Antibody Fv designs against an AlpA family phage regulatory protein

The target is an AlpA family phage regulatory protein from Pseudomonadaceae, possibly a single domain of it.

Target sequence: MTDLSIHRAKGAVEVRLVRIQELLDLTGLSRSSAHRLMKSDATFPKPVKLSDSKARNAPVAFVLSEVQAWIQGRIEAREEGR

Starting Fv, with heavy chain (HC) and light chain (LC) each numbered sequentially: VH: EVKLLESGPGLVQPSQTLSLTCTVSGFLLTIFGVSWVRQPPGKGLEWIAAIQYDGGTEYNSALKSRLSINRDTSKSQVFLKMNSLQTEDTAIYFCTRGPTRPGLDYWGPGTMVTVSS VL: DIQMTQSPPSLSASLGDKVTITCQASQDVGKELAWYQQKPGKAPRQLIRYASSRRLGTPSRFSGSGSGRDFSFSISNVASEDIASYYCLQHKSLPTFGAGTKLEIK

A model of the two together, with the target as the first chain:
Amino acid sequence: MTDLSIHRAKGAVEVRLVRIQELLDLTGLSRSSAHRLMKSDATFPKPVKLSDSKARNAPVAFVLSEVQAWIQGRIEAREEGR
Amino acid sequence: EVKLLESGPGLVQPSQTLSLTCTVSGFLLTIFGVSWVRQPPGKGLEWIAAIQYDGGTEYNSALKSRLSINRDTSKSQVFLKMNSLQTEDTAIYFCTRGPTRPGLDYWGPGTMVTVSS
Amino acid sequence: DIQMTQSPPSLSASLGDKVTITCQASQDVGKELAWYQQKPGKAPRQLIRYASSRRLGTPSRFSGSGSGRDFSFSISNVASEDIASYYCLQHKSLPTFGAGTKLEIK
Repeated sequence: MTDLSIHRAKGAVEVRLVRIQELLDLTGLSRSSAHRLMKSDATFPKPVKLSDSKARNAPVAFVLSEVQAWIQGRIEAREEGR
Repeated sequence: EVKLLESGPGLVQPSQTLSLTCTVSGFLLTIFGVSWVRQPPGKGLEWIAAIQYDGGTEYNSALKSRLSINRDTSKSQVFLKMNSLQTEDTAIYFCTRGPTRPGLDYWGPGTMVTVSS
Repeated sequence: DIQMTQSPPSLSASLGDKVTITCQASQDVGKELAWYQQKPGKAPRQLIRYASSRRLGTPSRFSGSGSGRDFSFSISNVASEDIASYYCLQHKSLPTFGAGTKLEIK
């Protein structure tokens, strides 16, 4: 699995991008479930285009902090239901 | 467990600068933003400022010239400063998580700030 | 900036009534609208997010609907614990609250 989180420069806040496979590894979702959530769940991370190509298979990535926020939201939903 | 807690001076004089601190736990400031919302006695809610997960800041347009929001992510603290206080700035000041999705979803109990000579 | 027009400013209801509160946005906010309950002396609590999605723990008698510019919030079977002020919030752009609706039980 290629890690897209390469050498984000320095500064106070590092923005790290991850590709779909790392998103799946982090969330435990199947690929098909992740694609369904991208369409149906307003809280799910939105893809970031990695090129200006308009092809339907153009490369995309996700902001790691947004993936982490979504995961945290699922944990919080469990706590609210207690 | 997500918690937010405000601390501030209580009583301040007109023309002085208000300094408020929000201490958070149960989430990271590098993942979620924090907003400040105020409520004058007997009145409605007014959003005044936010600092987002990436450090970006946003301010209420009417108050922007008097506001500054900062954070220390390693201490889980967010700071609000408001210059040139007037009596109409008297309000309960809340810190709350957001405003990015799903809006302002967790709130502190608020801290009362009275601006009086 | 997006202005939220909330009505009515106050409601008086009997126990068991259904009440409805509306918010109208000056611009399209999609579904980026939430509803809050604030009991006297307390912080607001988010009840509804994404216009219609109840948070876990929000009683099913609370509901929200709408998208774009026109939104409704309803309480069915009003109970005494529902005495509170209710606010909408849009968060598509700089967040703005409606002016609030105070609910009283007669």

All structures and outcomes here come from computational prediction, not from experimental measurement.

Design 1 adds HC p.Pro102Leu in CDR-H3 and LC p.Pro95Met in CDR-L3 to the starting Fv, the initial reference. Neither proline has a steady target contact. The pair is expected to make little difference and is not kept. HC Leu102 packs against target Thr43, but LC Tyr50 loses that same contact, so the two may cancel. LC Met95 finds no partner.

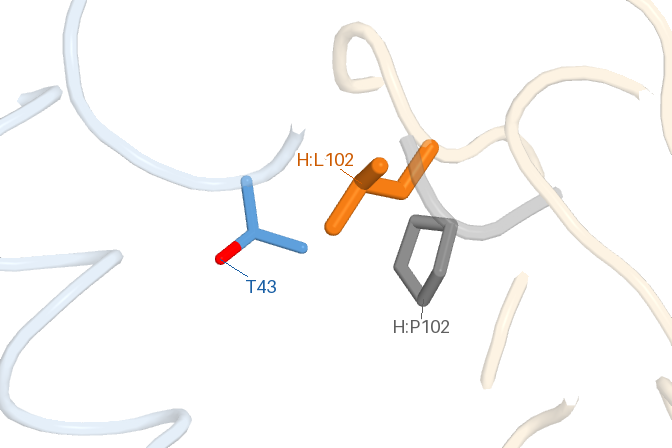
HC p.Pro102Leu beside target Thr43, with the old side chain gray, the new one orange and target residues blue. The close-ups each come from a single predicted structure, whose polar contacts are dashed; the text goes by what most predictions agree on, which may be fewer bonds.

Design 2 combines HC p.Gly26Ile in CDR-H1 with HC p.Tyr53Arg and p.Asp54Ser in CDR-H2. In the reference, the Gly26 backbone hydrogen-bonds to target Gln72, Tyr53 rests on target Ser65, and Asp54 grazes target Val13. These mutations are expected to hurt. The complex can no longer be modelled with confidence. A branched side chain may strain a backbone shape that suits glycine, though any of the three could be responsible.

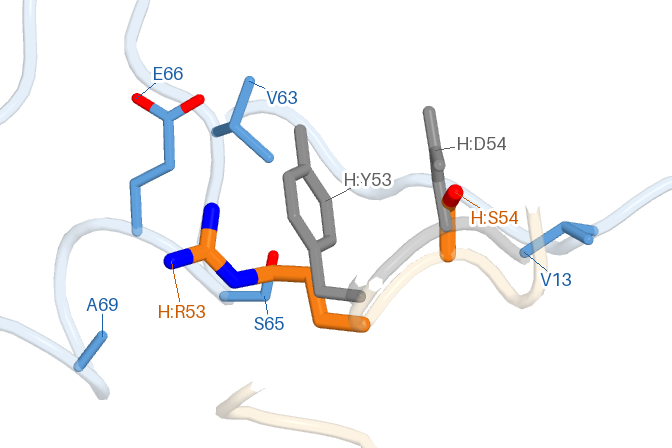
HC p.Tyr53Arg and p.Asp54Ser with target Val13, Val63, Ser65, Glu66 and Ala69.

Design 3 carries HC p.Thr100Pro in CDR-H3 and LC p.Leu56Trp in CDR-L2. Thr100 has no steady contact, while Leu56 lies against target Ala77, Glu80 and Gly81. The expected effect is neutral, and the reference stands. Trp56 covers Glu80 and Gly81 but not Ala77, and Pro100 stays free. HC Tyr53 gains target Val63, while HC Arg101 packs on target Lys46 and forms a salt bridge with Glu66. The contacts do not explain why these gains bring no benefit.

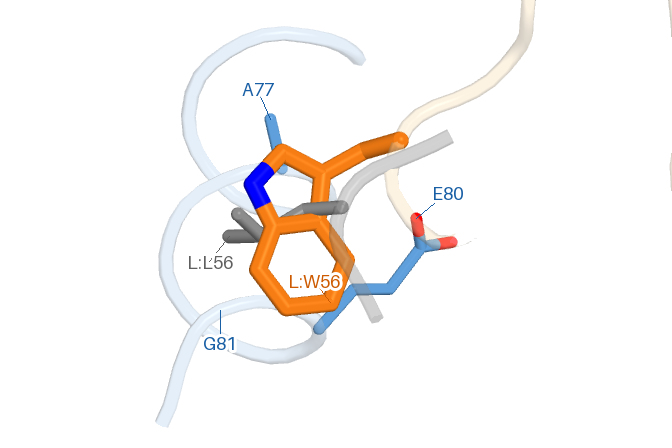
LC p.Leu56Trp with target Ala77, Glu80 and Gly81.

Design 4 pairs HC p.Thr100Pro with LC p.Pro95Met, at two positions without steady target contacts. No real change is expected, and neither mutation is kept. The new residues also lack contacts, which probably accounts for the result.

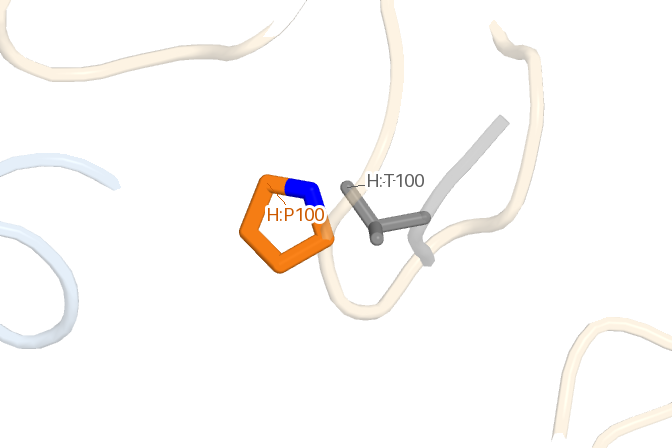
HC p.Thr100Pro, with no target residue near enough to draw.

Design 5 makes HC p.Phe32Ser in CDR-H1 and LC p.Leu56Asn. Phe32 packs on Ala69 and Gln72 of a target helix, and Leu56 on target Ala77, Glu80 and Gly81. The combination is expected to hurt, and it yields no reliable binding geometry. Both mutations trade a hydrophobic side chain for a polar one, probably giving up buried surface.

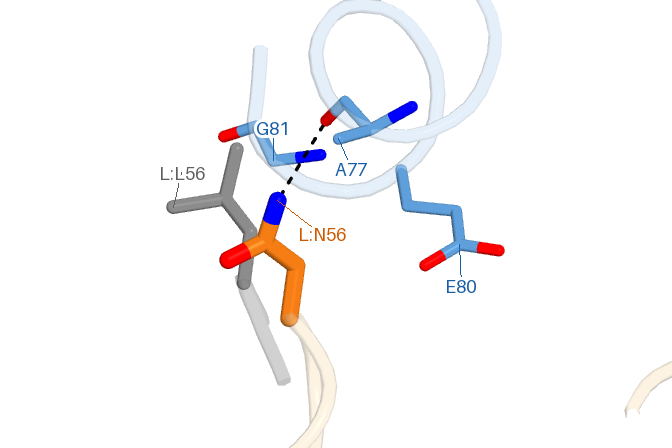
LC p.Leu56Asn with target Ala77, Glu80 and Gly81.

In design 6, HC p.Tyr53Ile and p.Asp54Gly replace the residues that rest on target Ser65 and graze target Val13. This is expected neither to help nor to hurt, so the reference stays. Ile53 only brushes Ser65, and Gly54 holds no contact. Neither original side chain seems essential in this pose.

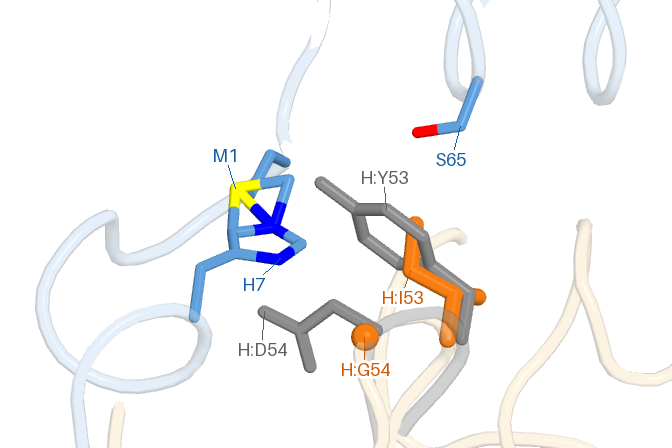
HC p.Tyr53Ile and p.Asp54Gly with target Met1, His7 and Ser65, the old binder overlaid on the new pose.

Design 7 introduces HC p.Ile31Phe in CDR-H1 and LC p.Tyr50Ser in CDR-L2. Ile31 sits against target Gln68 and Ala69, and Tyr50 against the target loop at Ala42 and Thr43. Together they are expected to hurt. The placement of the Fv becomes uncertain. Phenylalanine may fit poorly against the helix, or serine may be too short to cover the loop.

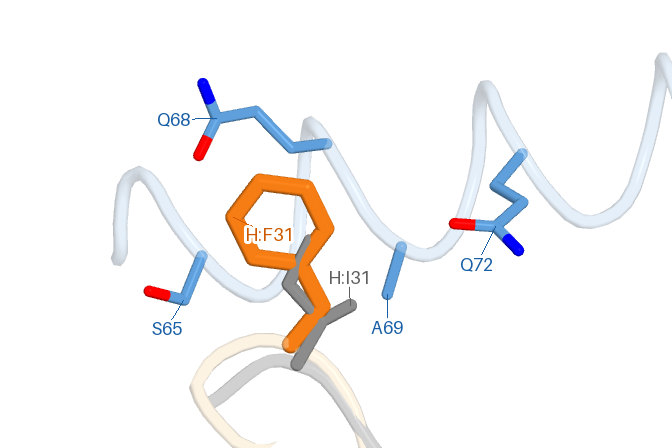
HC p.Ile31Phe with target Ser65, Gln68, Ala69 and Gln72.

Design 8 contains HC p.Gly26His and p.Phe32Thr. Both original residues contact target Gln72, and Phe32 also covers Ala69. These changes are expected to hurt, with no dependable pose emerging. Altering two of the partners of Gln72 at once may loosen the hold of CDR-H1 on the helix.

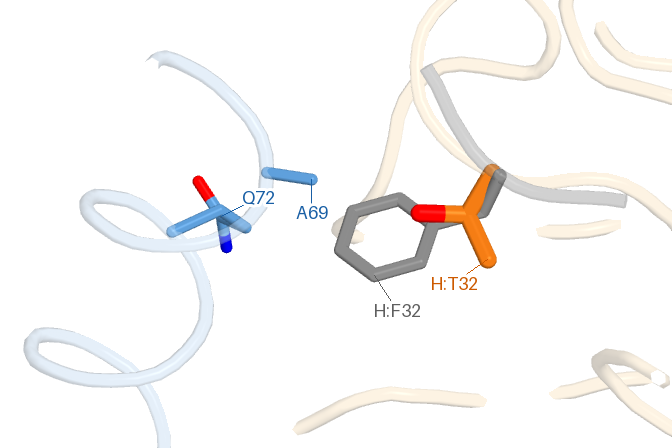
HC p.Phe32Thr with target Ala69 and Gln72.

Design 9 joins HC p.Ile31Val to HC p.Arg101Asp in CDR-H3. Ile31 packs on target Gln68 and Ala69, and Arg101 lies near the similarly charged target Lys46. The pair is expected to hurt. No trustworthy complex is predicted. Aspartate might suit Lys46, but it could also repel target Glu66, which arginine reaches in design 3. The smaller valine may lose some packing too.

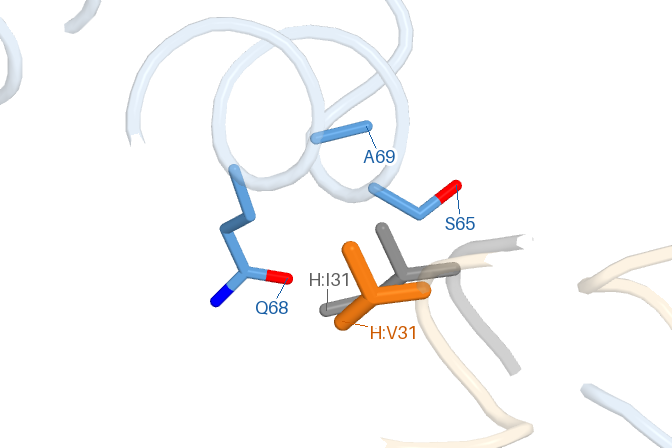
HC p.Ile31Val with target Ser65, Gln68 and Ala69.

Design 10 has HC p.Gly26Lys and, in CDR-H3, HC p.Arg97His. Gly26 makes its backbone hydrogen bond to target Gln72, and Arg97 forms a salt bridge with target Glu76. This design is expected to hurt binding, and its pose is unresolved. Histidine is shorter than arginine and mostly uncharged, so it probably cannot keep the bridge, although Lys26 may share the blame.

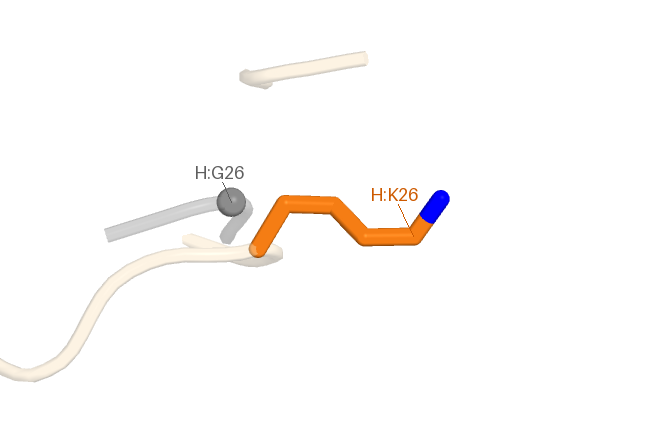
HC p.Gly26Lys overlaid on the reference pose, with no target residue near enough to draw.

Design 11 alters CDR-H3 through HC p.Pro99Arg and p.Arg101Gly. Pro99 has no steady contact, and Arg101 is close to target Lys46. The mutations are expected to hurt. The prediction settles on no credible pose. Removing a proline and adding a glycine may make the loop too flexible, and the long side chain at 101 is lost as well.

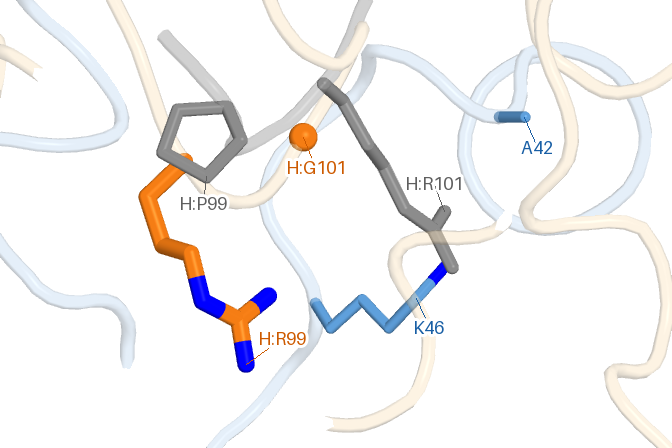
HC p.Arg101Gly and p.Pro99Arg with target Ala42 and Lys46.

Design 12 combines HC p.Phe32Arg with HC p.Tyr106Pro in CDR-H3. Phe32 covers target Ala69 and Gln72, while Tyr106 packs on target Glu76 and hydrogen-bonds to Glu80. The exchange is expected to hurt, leaving the interface undefined. Two aromatic rings and the tyrosine hydroxyl disappear, which likely weakens the grip along the helix.

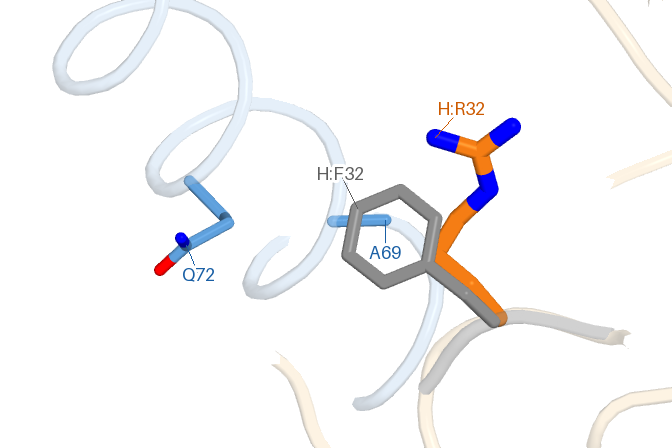
HC p.Phe32Arg overlaid on the reference pose, with target Ala69 and Gln72.

Design 13 brings together HC p.Pro99Tyr, HC p.Pro102Leu and LC p.Leu56Trp. The prolines have no steady contacts, and Leu56 touches target Ala77, Glu80 and Gly81. The set is expected to help, and it becomes the reference. The pose shifts, with Tyr99 and Leu102 both packing on target Thr43, which LC Tyr50 releases. Trp56 lies on Glu80 and Gly81, HC Tyr53 gains target Val63, and HC Asp54 forms a salt bridge with target Arg8. Larger side chains probably let CDR-H3 cover the target loop better. Leu102 and Trp56 each appear in earlier neutral designs, which points toward Tyr99 without isolating it.

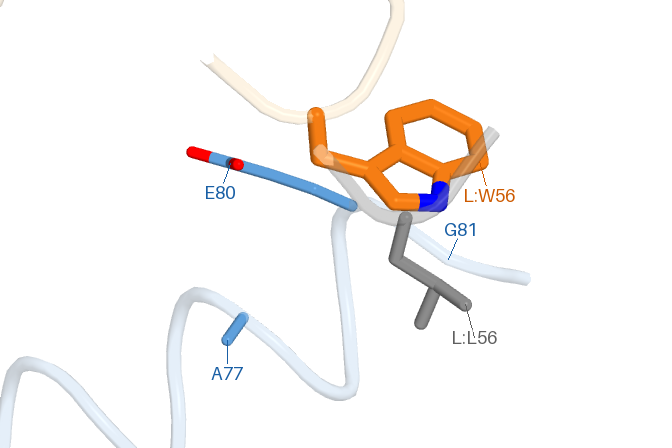
LC p.Leu56Trp with target Ala77, Glu80 and Gly81.

Design 14 applies HC p.Thr100Pro and LC p.Pro95Met to this reference, where Thr100 grazes target Ala42 and Thr43 and Pro95 has no steady contact. The pair is expected to help greatly, and both mutations are carried forward. Pro100 packs on target Glu66 and Ala69, while Met95 remains free. HC Tyr99 adds a hydrogen bond to the Thr43 backbone and packs on Ala69, and HC Leu102 reaches Ala42. Lost are the hydrogen bonds from HC Thr30 to target Ser65 and from HC Arg101 to Ala42, plus the salt bridge from LC Arg55 to target Glu80. The same pair is neutral in design 4, so the benefit depends on the mutations from design 13. Proline plausibly stiffens the remodelled CDR-H3 in a shape that fits between target loop and helix.

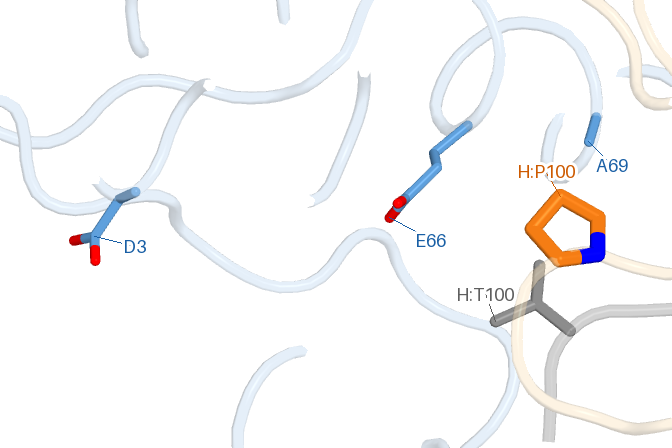
HC p.Thr100Pro with target Asp3, Glu66 and Ala69.

Design 15 makes HC p.Gly26Ser and p.Arg101Val. Gly26 bonds to target Gln72, and Arg101 now hydrogen-bonds to the target Phe44 backbone, packs on Lys46 and forms a salt bridge with Glu66. These mutations are expected to hurt badly. Ser26 keeps the backbone bond, but Val101 touches only target Ala42. The pose shifts, HC Tyr99 loses target Thr43 and HC Pro100 loses Glu66, although LC Arg55 regains target Glu80. The likelier cause is the missing arginine, whose reach and charge valine cannot supply.

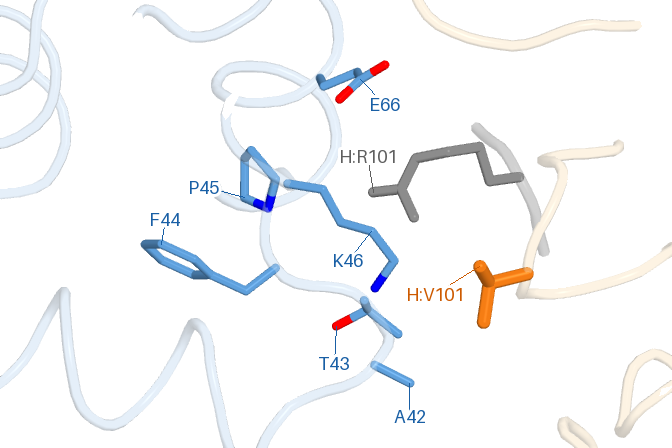
HC p.Arg101Val with target Ala42, Thr43, Phe44, Lys46 and Glu66.

Design 16 pairs HC p.Gly56Met in CDR-H2 with HC p.Arg97Tyr. Gly56 skims target Ala9 and Lys10, and Arg97 is bridged to target Glu76. The design is expected to hurt considerably, and no convincing pose remains. Tyrosine cannot make the salt bridge, and methionine may crowd the target.

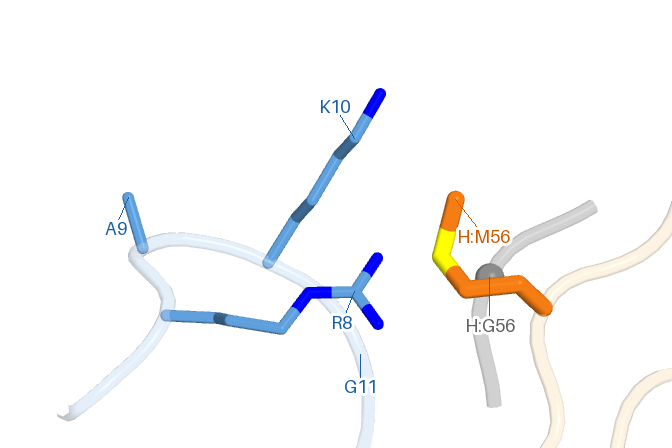
HC p.Gly56Met with target Arg8, Ala9, Lys10 and Gly11.

Design 17 carries HC p.Ile31Pro, p.Asp54Glu and p.Tyr99Glu. Ile31 packs on target Gln68 and Ala69, Asp54 lightly touches target Arg8, Ala12 and Val15, and Tyr99 engages target Thr43 and Ala69. The three are expected to hurt, so the reference holds. Pro31 keeps both contacts and Glu54 grazes Ala12 and Val13, but Glu99 merely brushes Ala69. HC Arg101 gains packing on target Glu66, while HC Leu102 loses target Ala42 and LC Trp56 loses target Glu80 and Gly81. Replacing the ring at 99 with a charge probably costs the most.

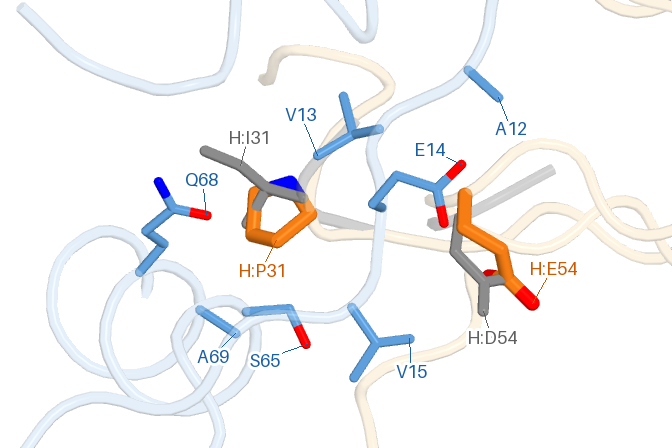
HC p.Asp54Glu and p.Ile31Pro with target Ala12, Val13, Val15, Gln68 and Ala69.

Design 18 introduces HC p.Glu58Ser in CDR-H2 and HC p.Leu104Pro in CDR-H3, where neither original residue has a steady contact. The pair is expected to help and becomes the reference. The new residues make no steady contacts either, so any reason is indirect, perhaps a stiffer CDR-H3 or the removal of a negative charge.

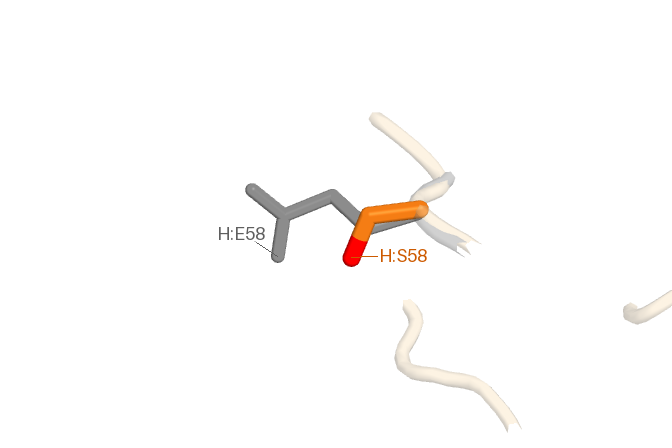
HC p.Glu58Ser, the old binder overlaid on the new pose, with no target residue near enough to draw.

Design 18 is the best overall, with a confidently modelled interface, and is predicted to bind far better than the start. It carries HC p.Glu58Ser, p.Pro99Tyr, p.Thr100Pro, p.Pro102Leu and p.Leu104Pro, with LC p.Leu56Trp and p.Pro95Met.

Final sequence: VH: EVKLLESGPGLVQPSQTLSLTCTVSGFLLTIFGVSWVRQPPGKGLEWIAAIQYDGGTSYNSALKSRLSINRDTSKSQVFLKMNSLQTEDTAIYFCTRGYPRLGPDYWGPGTMVTVSS VL: DIQMTQSPPSLSASLGDKVTITCQASQDVGKELAWYQQKPGKAPRQLIRYASSRRWGTPSRFSGSGSGRDFSFSISNVASEDIASYYCLQHKSLMTFGAGTKLEIK

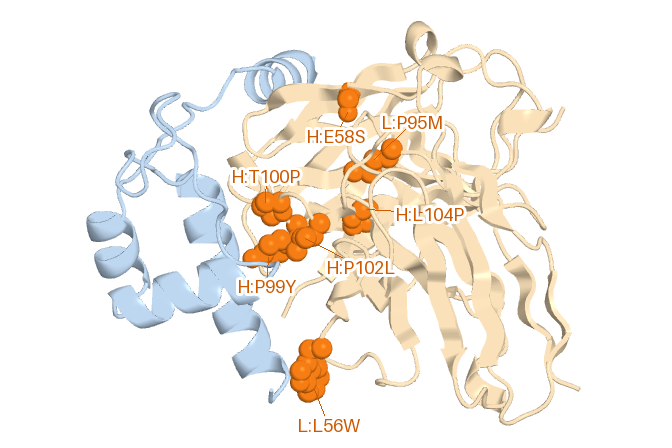
The final complex, target pale blue and binder pale orange, with side chains that differ from the start as orange spheres.

The predictions favor a CDR-H3 that spans the target's Ala42 to Lys46 loop and its helix at Glu66 and Ala69. That means an aromatic residue able to hydrogen-bond at HC 99, proline at 100, arginine at 101 for the Phe44 backbone and Glu66, and a hydrophobic residue at 102. These appear to work as a set. Farther along the helix, the predictions favor keeping hydrophobic HC Ile31 and Phe32 over target Gln68, Ala69 and Gln72, the HC Gly26 backbone bond to Gln72, HC Arg97 against Glu76, and HC Tyr106 bonded to Glu80. HC 53 and 54 seem more tolerant, and LC 56 accepts leucine or tryptophan. The changes to avoid are replacing either arginine, putting polar residues at HC 32 or charged ones at HC 99, and adding bulk at HC 26, bearing in mind that each is seen only alongside other mutations.